The target is a type II toxin-antitoxin system VapC family toxin from Dietzia.

Target sequence: MTVLLDTHLILWWMSGSPGVGPRSRALLSSSPSRYCSAVSIWEIALKKSRGKLDVVDGFEDQIPSMGMTHLPIDATHAAAVSAVSLPHRDPFDQLLVAQAQVDGLRLLTADAAILSAGLEFVLDARE

Starting minibinder sequence: GKKKYYLALAVVDDKKDPAKQEIKGVFMADLDKDTDLDELDKKVEKFLNKSKGNKYYASIINVKNLDQTPKDAKSKEEIFEFIKENVKKVLKQ

Predicted complex (target, then binder):
Amino acid sequence: MTVLLDTHLILWWMSGSPGVGPRSRALLSSSPSRYCSAVSIWEIALKKSRGKLDVVDGFEDQIPSMGMTHLPIDATHAAAVSAVSLPHRDPFDQLLVAQAQVDGLRLLTADAAILSAGLEFVLDARE
Amino acid sequence: GKKKYYLALAVVDDKKDPAKQEIKGVFMADLDKDTDLDELDKKVEKFLNKSKGNKYYASIINVKNLDQTPKDAKSKEEIFEFIKENVKKVLKQ
């Protein structure tokens, strides 16, 4: 099973923290692939530039060391955003959902707004 | 050691509601036999002083199998003690 992590879970996974639920931790540890989207790299870099998150320069180079694989974004993903309907208009979340749909991935998230959309490919990280 | 490890730290603004906890900083450093512990301590101190939070997570992670030695800490001092107790142990491997 291949899993795409949302940005919040990437940060918890990078830190080795307990913020990921036990079923989700077991899933991630047993999965052959854990994906980190370029969208999440962009969101983290933007938060760093705005002083909202302190993370080392070159943090993206540590993604493979942490058992994750970089996943690129292309025009097909960007165009697919127009079909995404979420309760809020967070562009990072919209693009992550679009990418999961286009690439046939399961999106693991604890975000209540994303979970409330009832999308079949979205998994609840709180479990 | 032959296995790659890293030290991961998070500084968190700990909220009563876990869903509202906010990560304020993440630090990562590769650990190998050439790691200078004094330099590591300086980098960690700089990170902890820069990141504003009230709770800390630390872990030493084996990147080959994702095994972790985790630490829940309420102070910067607990983080430095964790490093002192655990980093030398993994550097011997």

All structures and effects on binding described here are computed predictions, not measurements.

## Variant 1: Strands 1 and 2

Y6H+M28P replaces binder Tyr6, which rests on target Met66, and Met28, which meets target Met14, Gln62 and Met66. Predicted binding is greatly improved, and this becomes the template.

His6 reaches target Gln62, Ser65 and Met66, Pro28 lies against target Val56, Phe59 and Gln62, and binder Asp30 gains a hydrogen bond to target Ser65. Smaller side chains may let these strands settle closer, but neither replacement can be credited alone.

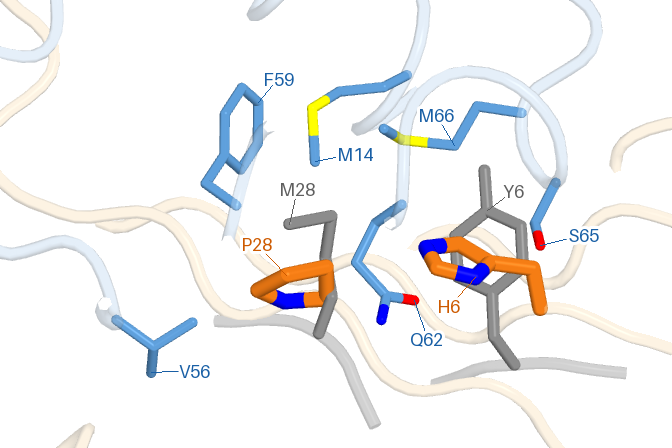
Y6H+M28P, with old side chains gray, new ones orange, and target residues including Phe59, Gln62 and Met66 blue. Throughout, dashed lines are the polar contacts of just the one model drawn; only those that persist from model to model count as bonds in the text.

## Variant 2: Paired tyrosines

A8Y+V26Y changes binder Ala8, which touches target Met14, and Val26, which contacts target Leu11, Val55 and Phe59 and pairs with the Asp54 backbone. The variant ranks worse.

Tyr8 adds target Met66, but Tyr26 loses target Phe59, and binder His6 and Pro28 also lose contacts. The added bulk probably pushes the strands away.

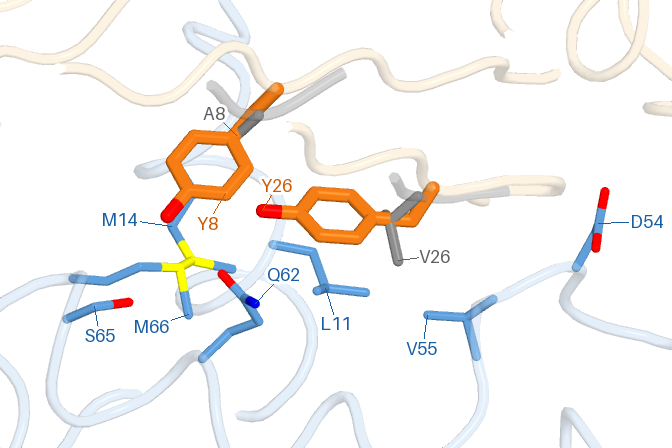
A8Y+V26Y beside target Leu11, Met14, Val55 and Met66.

## Variant 3: Methionine in strand 3

I61M replaces a binder isoleucine lying against target Met14 and Met66. The modelled interface improves, and Met61 joins the template.

It keeps target Met66 and exchanges Met14 for Trp13. A longer, unbranched side chain plausibly reaches the indole ring more easily.

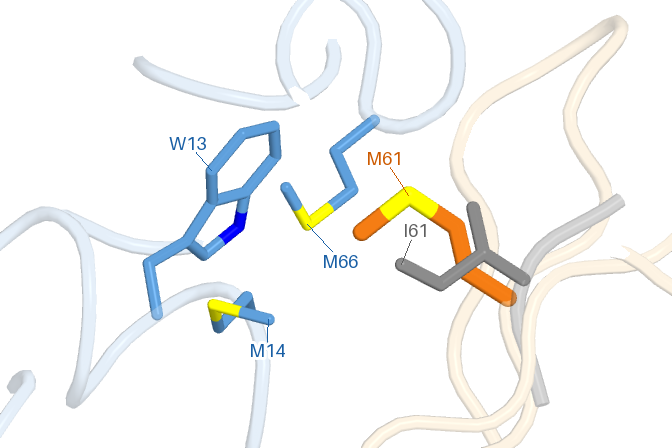
I61M with target Trp13, Met14 and Met66.

## Variant 4: Glycine at position 8

A8G removes the binder methyl group that touches target Met14. Predicted binding is essentially unchanged, and the template keeps alanine.

Gly8 only grazes target Met14 and Ser15, while binder His6 adds target Ser65 and binder Val26 adds target Val55 and Phe59. These gains may offset the missing methyl.

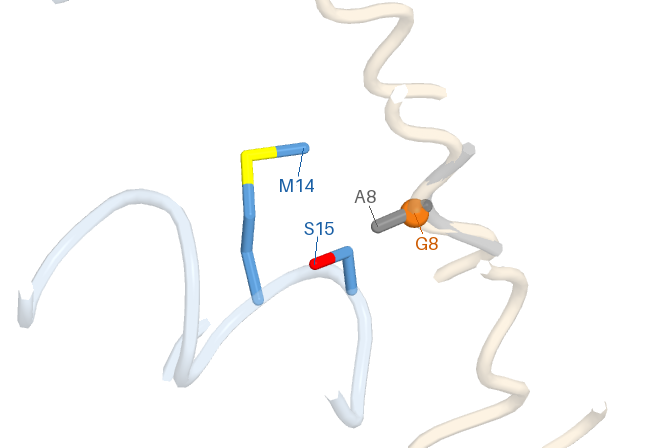
A8G near target Met14 and Ser15.

## Variant 5: Glutamine at position 8

A8Q puts a long polar side chain where binder Ala8 meets target Met14. The result is a large predicted loss.

Gln8 hydrogen-bonds to target Ser15 and the Leu11 backbone, but binder Val26 loses target Met14 and binder Met61 loses target Trp13. The new bonds apparently cannot repay the disturbed hydrophobic packing.

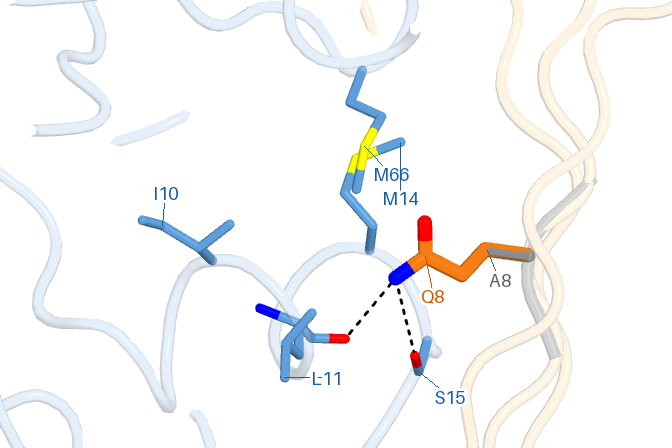
A8Q among target Leu11, Met14 and Ser15.

## Variant 6: Positions 6 and 28

H6L+P28M replaces binder His6, next to target Gln62 and Met66, and Pro28, next to target Val56, Phe59 and Gln62. It ranks about level with the template, which is retained.

Leu6 makes only marginal contact, while Met28 meets target Met14, Phe59 and Gln62. Histidine and proline are thus not the only workable pair, and the gain in variant 1 may owe something to removing tyrosine.

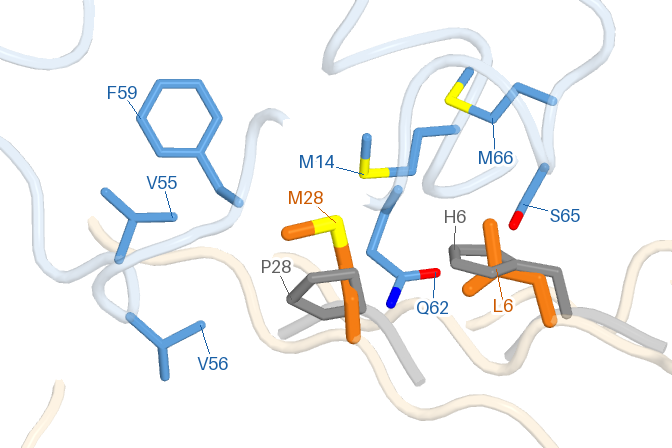
H6L+P28M with target Met14, Phe59, Gln62 and Met66.

## Variant 7: Valine at position 8

A8V adds two methyl groups to binder Ala8, beside target Met14. By the model, this variant is much less likely to bind.

Val8 contacts target Met14, Ser15 and Met66, and no contact is lost, so contacts alone do not explain the result. A branched side chain may be too bulky for this gap.

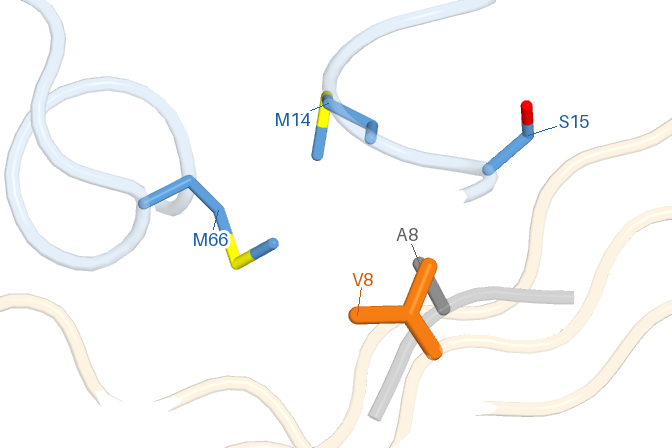
A8V beside target Met14, Ser15 and Met66.

## Variant 8: A loop and strand 2

I23E+P28L alters binder Ile23, against target Leu11 and Trp12, and Pro28, against target Val56, Phe59 and Gln62. Predicted binding is reduced.

Glu23 hydrogen-bonds to target Trp12, and Leu28 trades target Val56 and Phe59 for Met14 and Met66. The cost could come from placing a charge on a hydrophobic patch, from the shifted packing, or both.

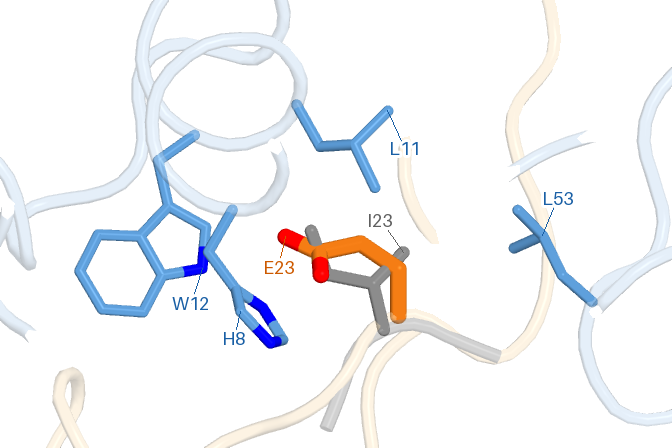
I23E with target His8, Leu11, Trp12 and Leu53.

## Variant 9: Methionine at position 10

A10M lengthens binder Ala10, which just brushes target Ser15. There is no clear predicted change, and the template stands.

Met10 reaches target Leu11, Trp12 and Ser15, while binder Ile23 loses target Trp12 and binder Tyr57 loses target Ser15. Methionine seems mostly to take over its neighbours' contacts.

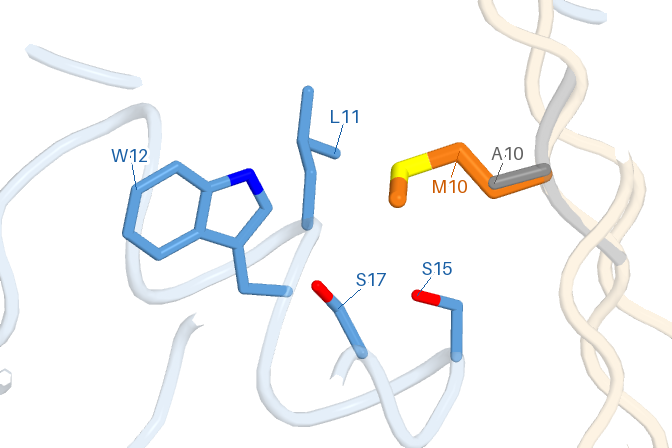
A10M near target Leu11, Trp12 and Ser15.

## Variant 10: Positions 61 and 63

M61A+V63I replaces binder Met61, which spans target Trp13 and Met66, and Val63, which touches target Ser65. The modelled interface deteriorates sharply.

Ile63 keeps its target partner, but Ala61 has no lasting contact, and binder Tyr57 and Ser59 leave target Ser15. Losing methionine's packing is the likelier cause, though it is not tested alone.

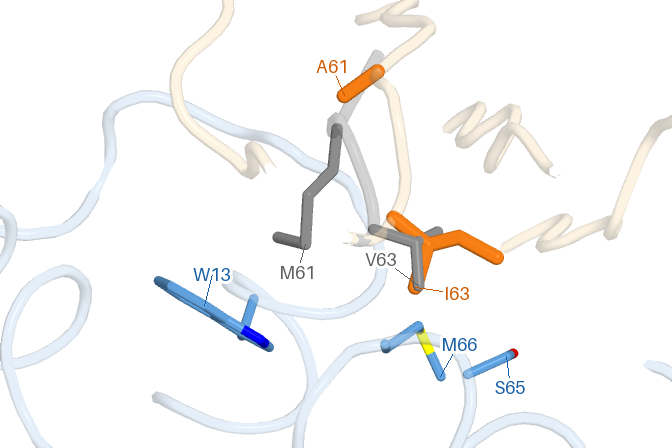
M61A+V63I with target Trp13, Ser65 and Met66.

## Variant 11: A hydroxyl on helix 1

F47Y adds a hydroxyl to the binder ring lying against target Asp54. Predicted binding stays about the same, so the template keeps phenylalanine.

Tyr47 hydrogen-bonds to the backbone of target Asp54, while binder Lys50 loses its packing against that residue. The two effects may cancel.

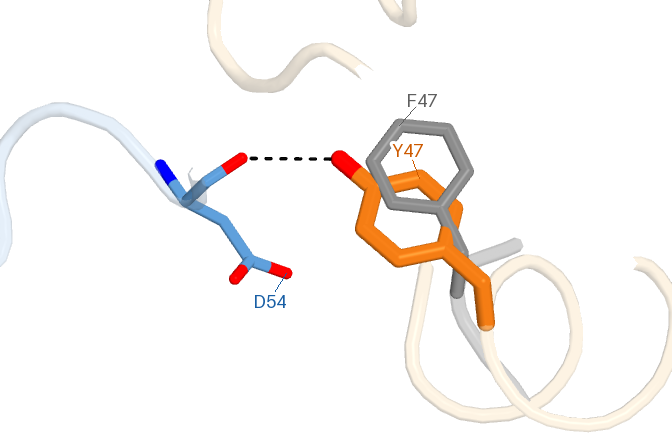
F47Y beside target Asp54.

## Variant 12: Two polar replacements

A8N+L66E changes binder Ala8, at target Met14, and Leu66, which leans on target Trp13, Ser29 and Arg34. The variant ranks far worse.

Asn8 hydrogen-bonds to the backbone of target Met14, but binder Val26 loses that residue, and Glu66 holds no stable contact. Crowding at position 8 and lost hydrophobic packing at 66 are both plausible causes.

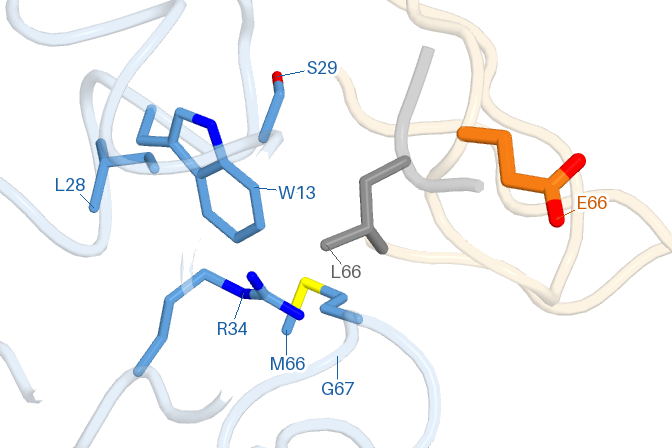
L66E with target Trp13, Ser29 and Arg34.

## Variant 13: Neighbours on strand 1

A8G+A10I replaces binder Ala8, in contact with target Met14, and Ala10, which scarcely reaches target Ser15. This brings a predicted gain, and both enter the template.

Gly8 sits lightly by target Met14 and Ser15, Ile10 rests on target Ser15, and binder Ile23 moves from target Trp12 to His8 and Leu53. Since A8G alone is neutral, isoleucine probably contributes, though it may need the room glycine leaves.

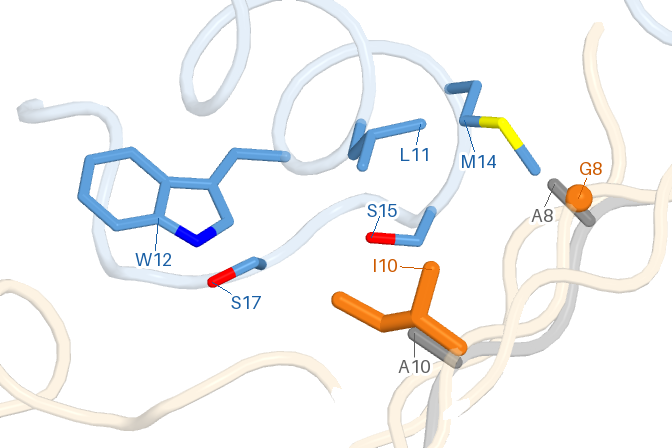
A8G+A10I among target Leu11, Trp12, Met14 and Ser15.

## Variant 14: Charge reversal at position 39

E39K changes a binder glutamate on helix 1 that has no persistent target contact. The ranking is about the same, and the replacement is not kept.

Lys39 also finds no partner, so it is probably too distant for its charge to matter.

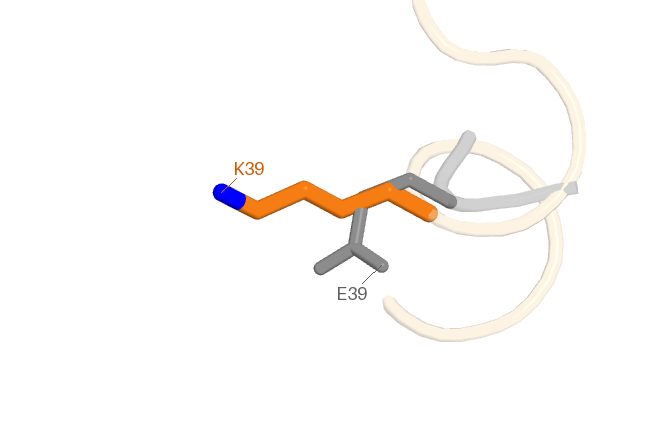
E39K, with no target residue close enough to draw.

## Variant 15: Positions 50 and 58

K50E+A58M replaces binder Lys50, salt-bridged to target Asp54, and Ala58, which skims target Ser15. Predicted binding is greatly reduced.

Glu50 puts a negative charge near target Asp54, and Met58 does not engage the target. Turning attraction into repulsion is the likely cause, although an effect of Met58 cannot be excluded.

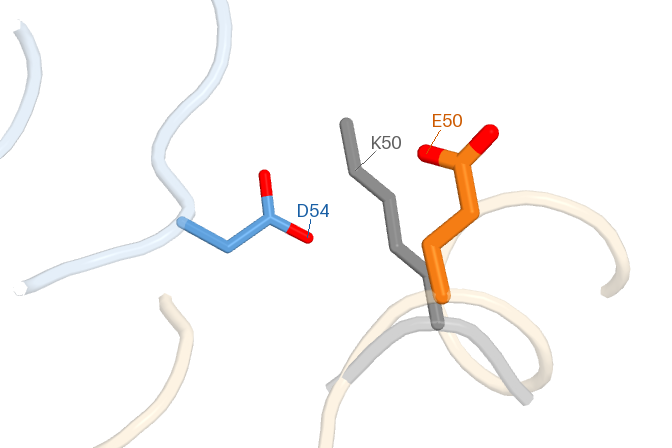
K50E beside target Asp54.

## Variant 16: Along strand 2

V26Y+D30L changes binder Val26, nestled among target Leu11, Met14, Leu53, Val55 and Phe59, and Asp30, which touches target Gln62 and hydrogen-bonds to Ser65. By the model, the variant is less likely to bind.

Tyr26 keeps the backbone pairing but loses target Leu53 and Phe59, while Leu30 touches target Ser65 without the hydrogen bond. Either change could be responsible.

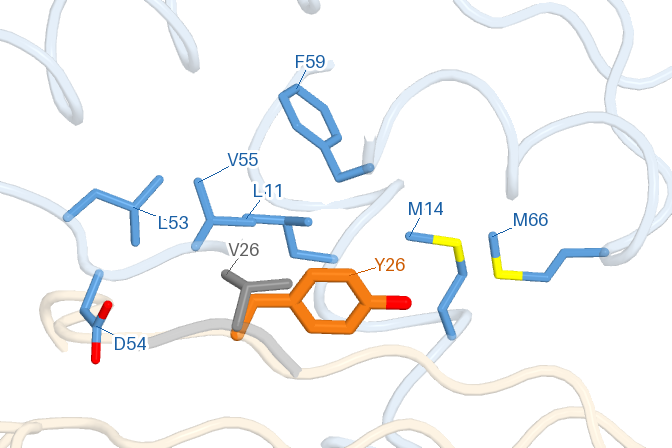
V26Y with target Leu11, Met14, Leu53, Val55 and Phe59.

## The resulting design

The best design is variant 13, which carries Y6H+A8G+A10I+M28P+I61M and ranks far better than the start.

Final sequence: GKKKYHLGLIVVDDKKDPAKQEIKGVFPADLDKDTDLDELDKKVEKFLNKSKGNKYYASIMNVKNLDQTPKDAKSKEEIFEFIKENVKKVLKQ

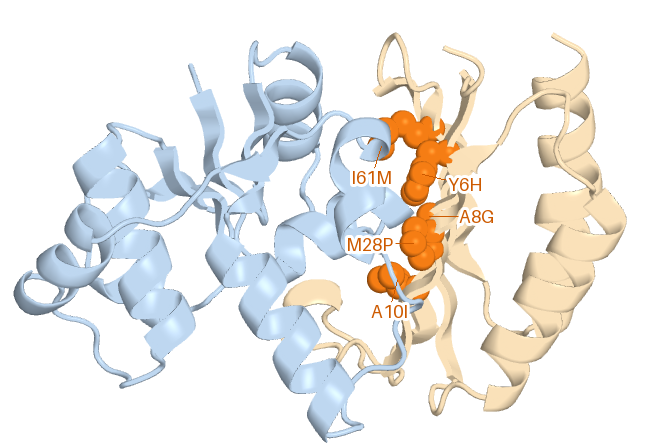
The final complex, with the target pale blue, the binder pale orange, and side chains that differ from the start as orange spheres.

## What this target wants

The predictions favor a binder strand that pairs with the backbone of target Asp54 through positions 24 and 26, with binder Lys50 supplying a salt bridge. They also favor hydrophobic side chains at binder positions 23, 26, 61 and 66: isoleucine by target Leu11, compact valine by target Phe59, methionine across target Trp13 and Met66, and leucine on target Trp13. Of these, only position 61 is tested alone.

Binder position 8 does best as alanine or glycine, the latter paired with Ile10. His6 with Pro28 suits the surface around target Gln62, though Leu6 with Met28 ranks similarly, and binder Asp30 offers a hydrogen bond to target Ser65.

The predictions most clearly disfavor anything larger than alanine at position 8, even when it adds contacts. With less certainty, because the evidence comes from paired replacements, they disfavor tyrosine at 26, alanine at 61, and glutamate at 23, 50 or 66.